Tuning an antibody against a transcriptional regulator

The target is a transcriptional regulator, or possibly one domain of it: MEKSIARNISEARRIETWLHSQITEMGTTNVAKVAGVNKSTVSRWREKLVPNMSLLLAILLANREAGKGDMEA

The starting antibody Fv, with its heavy and light chains each numbered sequentially: VH: EVQLVQSGAEVKKPGESLRISCKGSGYTFTKSTIEWVRQMPGKGLEWMGDIYLKLSVSNYSPSFQGHVTISADKSISTAYLQWSSLKASDTAMYYCARYDPKSPNYRQYWGQGTLVTVSS VL: DIVMTQTPLSLPVTPGEPASISCKSSQSVKSLLGIKKDLTWYLQKPGQSPQLLIYWVSKRLSGVPDRFSGSGSGTDFTLKISRVEAEDVGVYYCQNYLNGIYTFGQGTKLEIK

Predicted complex (target, then binder):
């Protein structure tokens, strides 16, 4: 159980790093333009939405792997 | 600007306890992960584990699970690597390193190393 | 659970000549995102802490010279140095990741000959 939590957090941080890199590569201005929001909204996403979504995704993928085959994050 | 400063060299005997430290400065300590890496004399690098500082959750290599404890004191921006009973095979250089997924800088910063010598 | 195997373990090189280091993982790493290969290269110069060179197989860290390049996929990865310089001496390590566990290769000692 505790080992599972630590592994999920590790996977979440990897997903988070990838998402931050993709936003940086596209550019916050372009992300904001496509999304129809201000640049400040994209910055808030990087602080809250991205970390939280990465954790949720890591948990859901780990649960799916437990019921099926292995999936890599 | 970002710095990780480790505690000084240690000379110990088998069976003794030890805690070594890694103090971070120049960044927001709690938004990162501190990793510990062992290098035995004349050998390669071995990942021991890490601690996600926001939640104080430690993750261990199977080779080190149950043999060391990784912890932190956020109030003084310091991570720890700890043994309750040292063995001669714990003789090594120990490095800490920082990983911050949110930084536009993908560099991994390293401490200077702490030499631990365990001998009778 | 991953074993990372580097070849060669010792690599004497004449300055100005190319060098190539192989790193093989015992398992192919898969993910739902599918496109991300999490292989990292480090250099440890004599008497120094390790330093990051390349992450995600082929991305150079800022400040790393472009004579360094990484490539590979699946289980087979390569670090190349197009023209070795005296400052490149040291031990090179690959590192892979699977399910929360990082694993280093044994290291490749690059020396000037």
């Amino acid at each position: 159980m505790e080992k599972s939590i630590a592994r999920n957090i590790s996977e979440a941080r990897r997903i988070e790093t990838w998402l931050h890199s993709q936003i940086t590569e596209m550019g916050t201005t372009n992300v904001a333009k496509v999304a129809g929001v201000n640049k400040s909204t994209v910055s808030r996403w990087r602080e809250k939405l991205v970390p939280n979504m990465s954790l949720l995704l890591a948990i859901l993928l780990a649960n799916r792997e437990a019921g099926k085959g292995d999936m890599e994050a | 600007e970002v710095q990780l400063v480790q505690s000084g060299a240690e000379v110990k005997k088998p069976g003794e306890s030890l805690r070594i430290s890694c103090k971070g400065s120049g960044y927001t300590f709690t938004k990162s992960t501190i990793e510990w890496v062992r290098q035995m004399p004349g050998k390669g690098l071995e990942w021991m584990g890490d601690i996600y500082l926001k939640l104080s959750v430690s993750n261990y290599s199977p080779s080190f699970q149950g043999h060391v404890t990784i912890s932190a004191d956020k109030s003084i921006s310091t991570a720890y690597l700890q043994w309750s009973s040292l063995k001669a095979s714990d003789t090594a250089m120990y490095y800490c390193a920082r990983y911050d997924p949110k930084s536009p800088n993908y560099r991994q910063y390293w401490g200077q190393g702490t030499l631990v010598t365990v001998s009778s | 659970d991953i074993v990372m195997t580097q070849t060669p373990l010792s690599l004497p090189v004449t300055p100005g000549e190319p060098a190539s280091i192989s790193c093989k993982s015992s398992q192919s790493v898969k993910s739902l995102l599918g496109i991300k290969k999490d292989l990292t290269w480090y250099l440890q110069k004599p008497g120094q802490s390790p330093q990051l060179l390349i992450y995600w197989v082929s991305k150079r860290l800022s400040g790393v010279p472009d004579r360094f390049s990484g490539s590979g996929s699946g289980t087979d990865f390569t670090l190349k140095i197009s023209r070795v310089e005296a400052e490149d001496v040291g031990v090179y390590y690959c590192q892979n990741y699977l399910n929360g566990i990082y694993t280093f290769g044994q290291g490749t000692k690059l020396e000037i000959k």

All structures here are computed, and every effect on binding is a prediction from those models, not a measurement.

Is heavy P101K with light V29H predicted to retain less affinity than the starting design, our first parent? Result: yes, it retains less. In CDR-H3, Pro101 rests against target Glu16 and Thr17. Lysine forms a salt bridge with Glu16 but leaves Thr17, and light Asp38 loses its bridge to target Arg14. Position 29 in CDR-L1 makes no lasting contact either way. The new charge pair may not repay those losses.

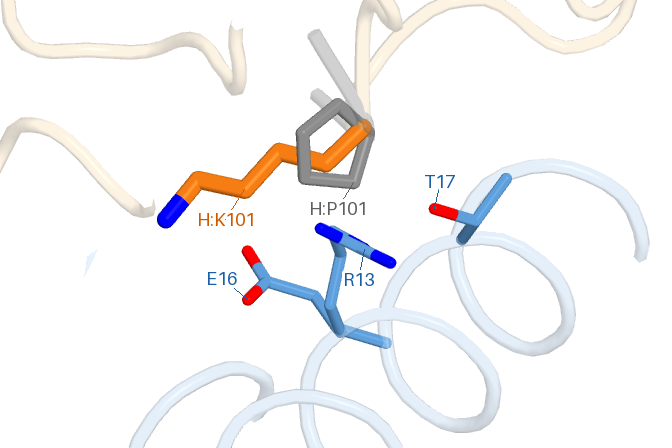
Heavy P101K beside target Arg13, Glu16 and Thr17, with the old side chain gray, the new one orange and the target's residues blue. Dashes in these pictures mark polar contacts in a single prediction; the text follows the consensus of the predictions, so the two can differ.

Is light K36Y predicted to be harmful or helpful? Result: helpful, apparently. This CDR-L1 lysine only grazes target Arg14 and Trp18. Tyrosine lies against Trp18 and hydrogen-bonds to the Arg14 backbone, while heavy Tyr99 and Tyr106 also gain bonds to Arg14. An aromatic ring probably suits this spot better than a positive charge beside an arginine. This design becomes the parent.

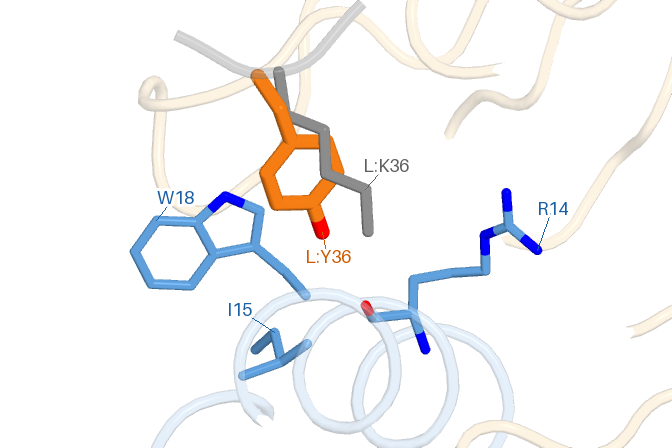
Light K36Y with target Arg14, Ile15 and Trp18.

True or false: heavy K31S would cost some predicted binding. Result: false; binding is about the same. Serine keeps this CDR-H1 position's backbone hydrogen bond to target Arg13 but gives up the lysine's salt bridge with target Glu47. That bridge seems dispensable, and the parent stays.

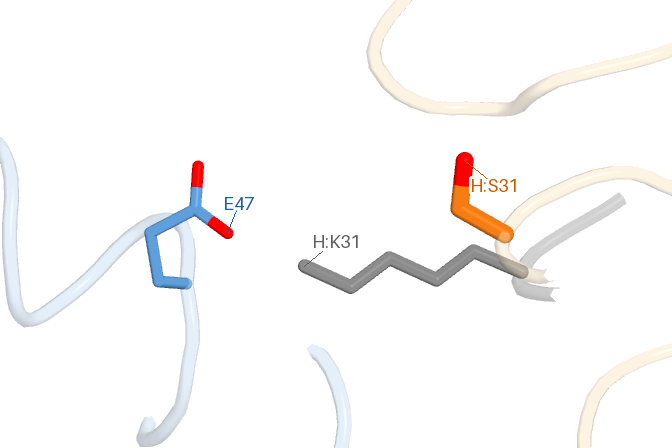
Heavy K31S near target Glu47.

Would heavy Y99A with light N99V be expected to bind better or worse than the parent? Result: worse. Heavy Tyr99, in CDR-H3, touches or hydrogen-bonds to target Arg13, Arg14 and Thr17, and alanine holds none of them. In CDR-L3, valine trades Asn99's backbone bonds to target Arg7 and Glu11 for simple contact with Arg7. Losing the tyrosine is a plausible cause, though either change could contribute.

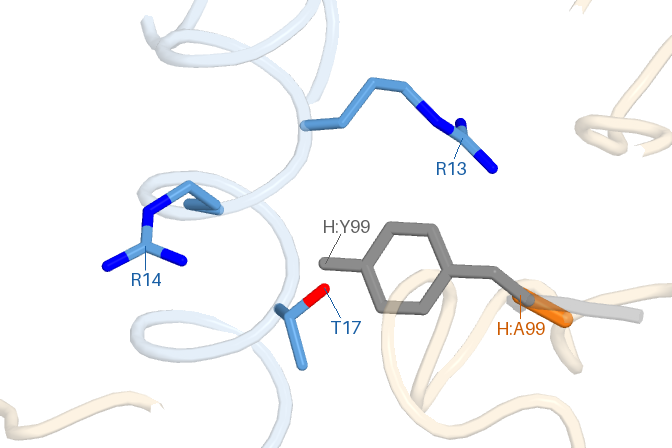
Heavy Y99A with target Arg13, Arg14 and Thr17.

Could you say whether heavy N59R with light D38S is favourable for predicted binding? Result: no, strongly unfavourable. Arginine at 59, in CDR-H2, keeps contact with target Ala6 and adds a hydrogen bond to Ser10. In CDR-L1, serine reduces Asp38's salt bridge with target Arg14 to a hydrogen bond, and heavy Tyr99 and Tyr106 lose their bonds to Arg14 too. Disturbing that network may explain the drop, as may adding positive charge near target Arg7.

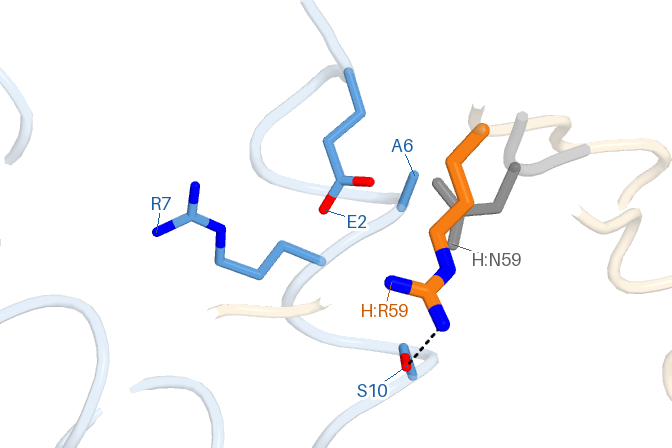
Heavy N59R with target Glu2, Ala6, Arg7 and Ser10.

Does heavy K102R weaken or strengthen modelled binding? Result: neither; it is steady. Both side chains at this CDR-H3 position lean on target His20. Arginine lacks the lysine's bridge to target Glu47 in this model, while heavy Tyr52 gains a hydrogen bond to target Arg13. The parent stays.

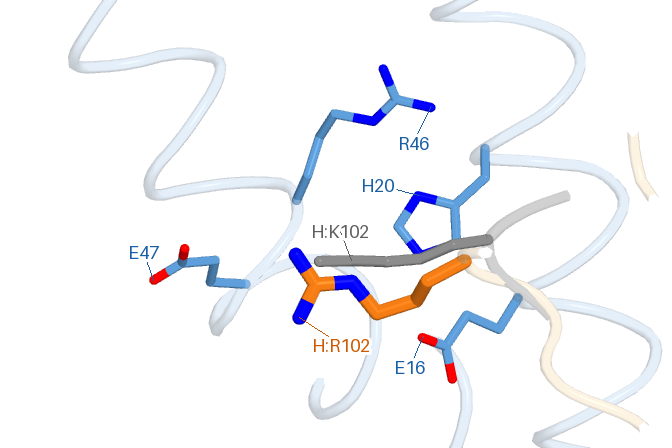
Heavy K102R with target Glu16, His20, Arg46 and Glu47.

Is heavy K102R with light L32K predicted to retain less affinity than the parent? Result: no, it holds more. In CDR-L1, Leu32 touches target Glu11, Ala58 and Leu61. Lysine keeps the Glu11 and Leu61 contacts and reaches Glu65 for a salt bridge, a sensible use of a long, greasy stem with a charged tip. Arg102 now bridges to target Glu16 and Glu47. Since K102R alone is neutral, L32K likely supplies the gain, alone or in concert with it. Both changes carry forward.

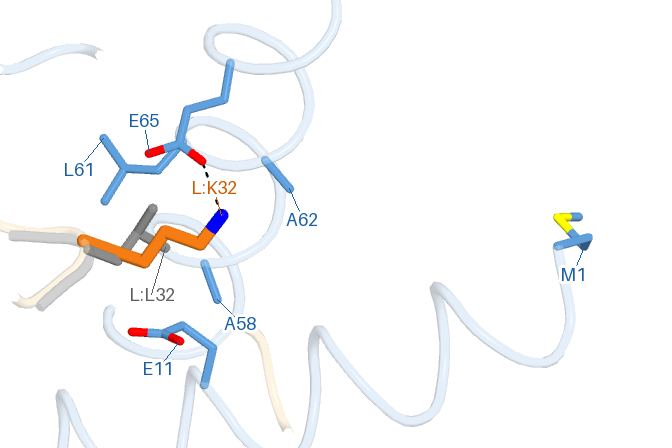
Light L32K with target Glu11, Ala58, Leu61 and Glu65.

Is heavy T33D with light Y97F expected to be harmful or helpful? Result: neither, apparently. In CDR-H1, aspartate turns a faint contact with target Arg13 into a salt bridge. In CDR-L3, phenylalanine loses Tyr97's hydrogen bonds to target Ser10 and Glu11, but its ring sits against both and against Arg14. The effects may cancel, or both may be small. Neither change is kept.

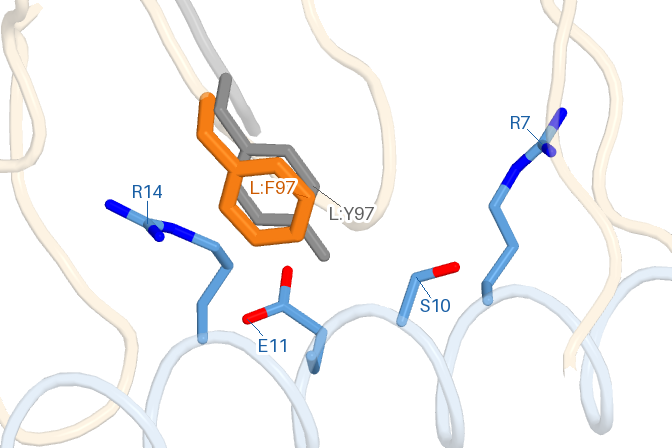
Light Y97F with target Arg7, Ser10, Glu11 and Arg14.

True or false: light D38G/Y102G would cost some predicted binding. Result: true, a great deal is lost. In the parent, both residues hold target Arg14, Asp38 by a salt bridge and Tyr102, in CDR-L3, by its ring and a hydrogen bond. The double glycine design cannot be placed reliably on the target, so its contacts are unknown. Stripping two partners from one arginine is a likely cause.

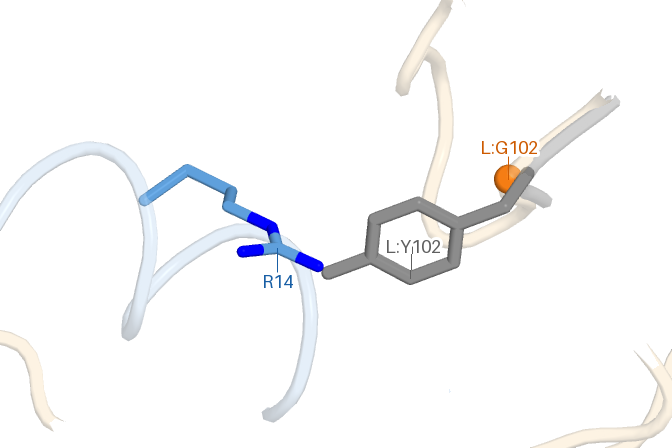
Light Y102G with target Arg14.

Would heavy K31S with light K59R be expected to bind better or worse than the parent? Result: neither; about the same. Ser31 again gives up the bridge to target Glu47. In CDR-L2, arginine forms a bridge to target Glu25 where lysine has no stable contact. Neither charge pair seems decisive, and the parent stays.

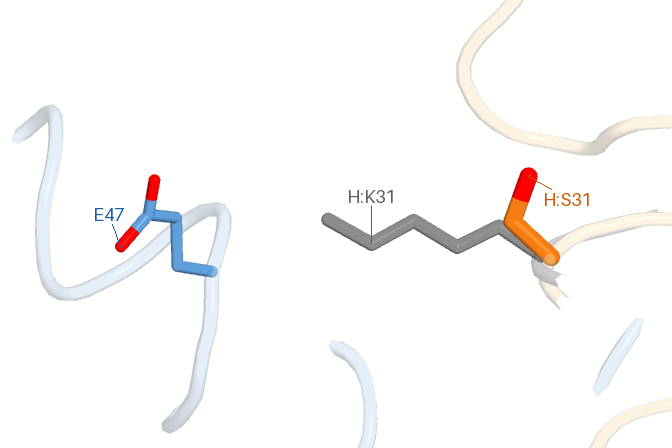
Heavy K31S near target Glu47.

Is heavy Y106H with light I35L favourable for predicted binding? Result: neutral, neither favourable nor harmful. Histidine in CDR-H3 only brushes target Thr17, which the tyrosine rests on. In CDR-L1, leucine preserves isoleucine's hydrophobic contact with target Trp18. Both positions appear to tolerate these modest changes, but neither is kept.

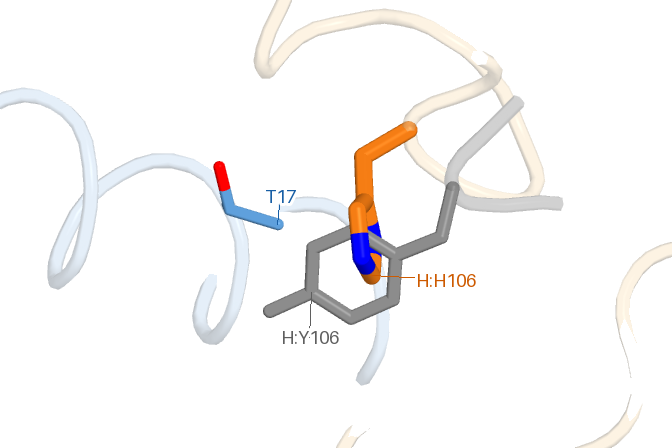
Heavy Y106H beside target Thr17.

Does heavy N59S with light N99H weaken or strengthen modelled binding? Result: it weakens it. Serine loses Asn59's hydrogen bond to target Arg7 and scarcely reaches Ala6. Histidine makes firmer contact with target Arg7 and Glu11 than light Asn99 does, yet heavy Tyr60 and light Ile101 both let go of Arg7. A looser overall hold on that arginine may be the cost.

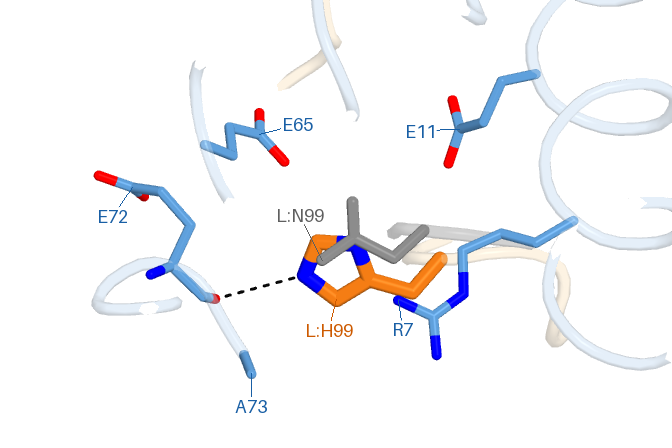
Light N99H with target Arg7, Glu11 and Glu65.

Is heavy N59L with light I101E predicted to retain less affinity than the parent? Result: no, it retains about the same. Leucine cannot make Asn59's hydrogen bond but covers target Ala6 and Arg7. In CDR-L3, glutamate loses Ile101's contact with Arg7 and forms no salt bridge, despite its opposite charge. Tyr60's backbone bond to Arg7 goes here too, so those losses alone hardly explain the previous design's decline. The parent stays.

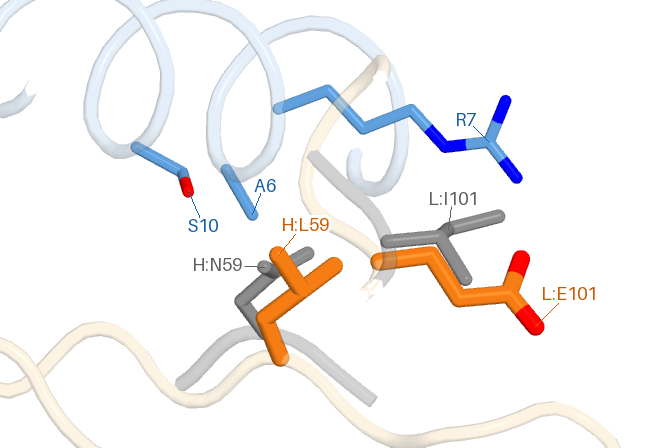
Heavy N59L and light I101E with target Ala6, Arg7 and Ser10.

Is heavy R102S with light D38H predicted to be harmful or helpful? Result: neither, apparently. Serine gives up Arg102's bridges to target Glu16 and Glu47 and most of its contact with His20. Histidine replaces Asp38's salt bridge by lying against target Arg14 and hydrogen-bonding to it, while heavy Pro101 gains backbone bonds to target Thr17. A negative charge at 38 thus seems replaceable, at least in this pairing. Neither change is kept.

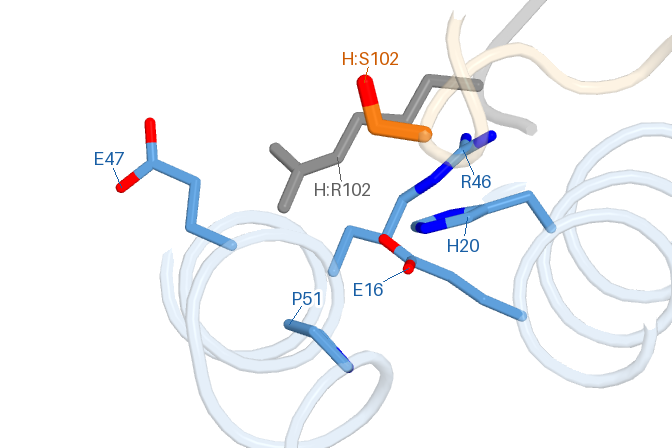
Heavy R102S with target Glu16, His20, Arg46 and Glu47.

True or false: light Y97F/L98Q would cost some predicted binding. Result: false; it gains binding. Phe97 again trades hydrogen bonds for ring contact across target Ser10, Glu11 and Arg14. Next door in CDR-L3, Gln98 just brushes Glu11, where leucine has no lasting contact. Heavy Asn59 gains a bond to Ser10, and heavy Pro101 a backbone bond to target Thr17. The contacts do not clearly explain the gain, and neither change is tested alone. Both join the parent.

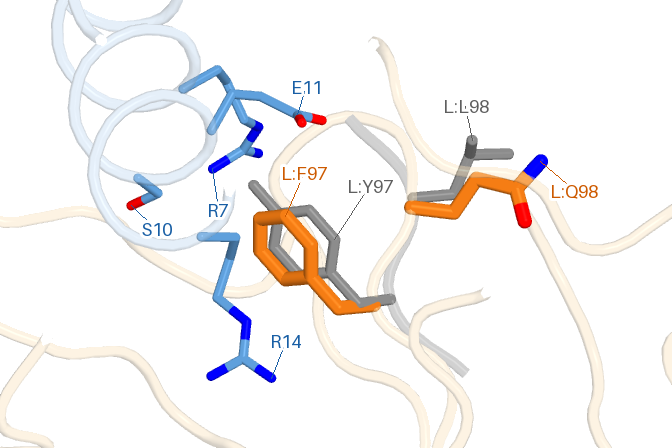
Light Y97F/L98Q with target Arg7, Ser10, Glu11 and Arg14.

Would heavy Y52S with light D38Y be expected to bind better or worse than the parent? Result: far worse. In CDR-H2, Tyr52 covers target Ile9 and Arg13, whereas serine hardly reaches Ile9. Tyrosine at light 38 touches target Arg14 but offers neither aspartate's salt bridge nor histidine's hydrogen bond. Lost cover at one site and a lost polar partner at the other probably add up.

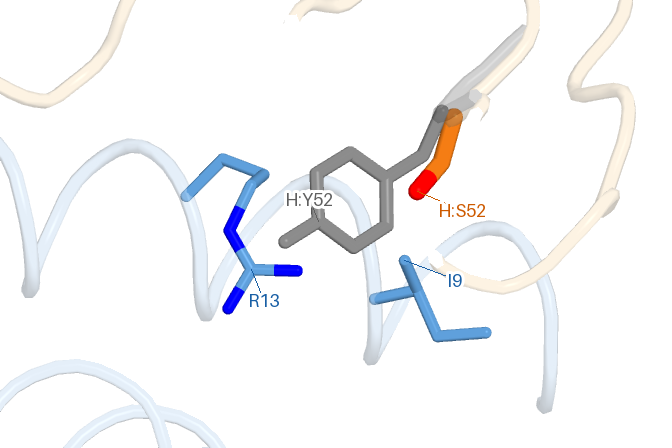
Heavy Y52S with target Ile9 and Arg13.

Could you say whether heavy N59Y/Y99L is favourable for predicted binding? Result: no, unfavourable. Tyr59 spreads over target Lys3, Ala6 and Arg7 but lacks asparagine's bonds to Arg7 and Ser10. Leu99 only grazes target Arg14, giving up the tyrosine's hold on Arg13 and Thr17, and heavy Pro101 loses its backbone bonds to Thr17. As with alanine, the result suggests that heavy 99 benefits from tyrosine's reach and hydroxyl, though a second change again clouds the reading.

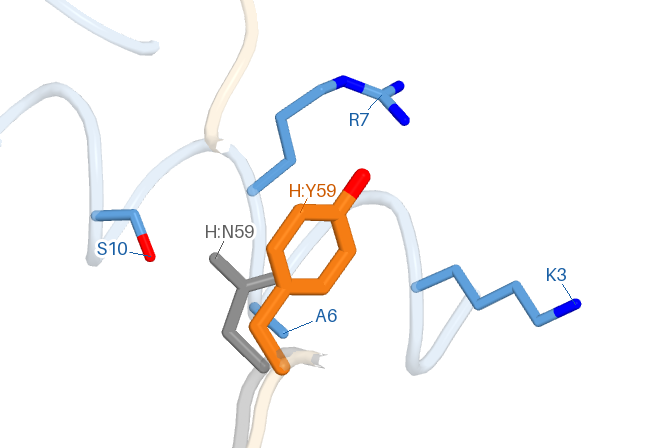
Heavy N59Y with target Lys3, Ala6, Arg7 and Ser10.

Does light D38Q/F97R weaken or strengthen modelled binding? Result: it weakens it greatly. The parent's Asp38 bridges to target Arg14, and Phe97 lies across Ser10, Glu11 and Arg14. No trustworthy bound structure emerges for the new design. Removing a negative charge and adding a positive one beside Arg14 could well make that site repulsive.

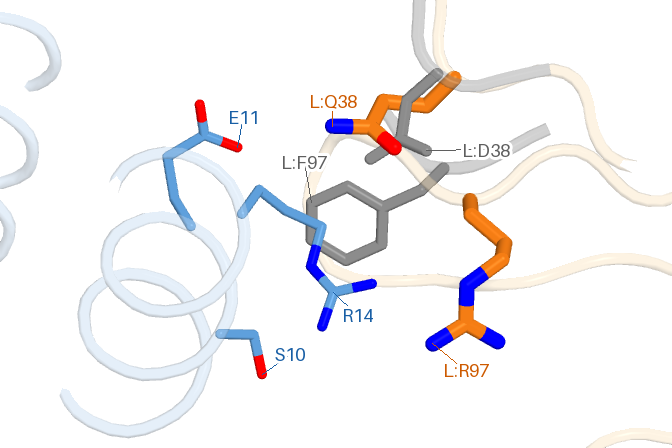
Light D38Q/F97R with target Ser10, Glu11 and Arg14.

The best design carries heavy K102R and light L32K/K36Y/Y97F/L98Q. It is predicted to bind far better than the start, with a confidently modelled interface.

Its sequence: VH: EVQLVQSGAEVKKPGESLRISCKGSGYTFTKSTIEWVRQMPGKGLEWMGDIYLKLSVSNYSPSFQGHVTISADKSISTAYLQWSSLKASDTAMYYCARYDPRSPNYRQYWGQGTLVTVSS VL: DIVMTQTPLSLPVTPGEPASISCKSSQSVKSKLGIYKDLTWYLQKPGQSPQLLIYWVSKRLSGVPDRFSGSGSGTDFTLKISRVEAEDVGVYYCQNFQNGIYTFGQGTKLEIK

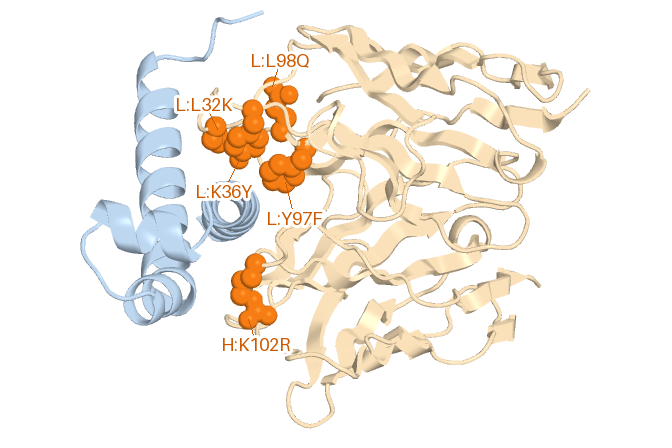
The whole final complex, with the target pale blue, the binder pale orange and the side chains that differ from the start as orange spheres.

So what does this target want? The predictions favor a binder that follows its helical face from Ala6 to Glu25 and surrounds Arg14. That means aspartate at light 38 (histidine may serve), an aromatic ring at light 97, and tyrosines at light 102 and heavy 99. Every large drop includes a change at light 38, though always alongside another change.

Around that core, they favor tyrosine at light 36 and a hydrophobic residue at light 35 against target Trp18, and lysine at light 32 to span target Leu61 and Glu65. Glutamine at light 98 is favored in company with Phe97. On the heavy chain, the preferred residues are Tyr52 over target Ile9 and Arg13, Pro101 beside target Glu16 and Thr17, and a medium-sized side chain at 59, such as asparagine or leucine, against target Ala6 and Arg7.

The predictions argue against shrinking the tyrosines at heavy 52, heavy 99 and light 102, stripping Arg14 of polar partners, or putting positive charge next to it. Salt bridges to target Glu47 and Glu25 appear to matter little, so a new charge pair is not by itself a reason to expect tighter binding.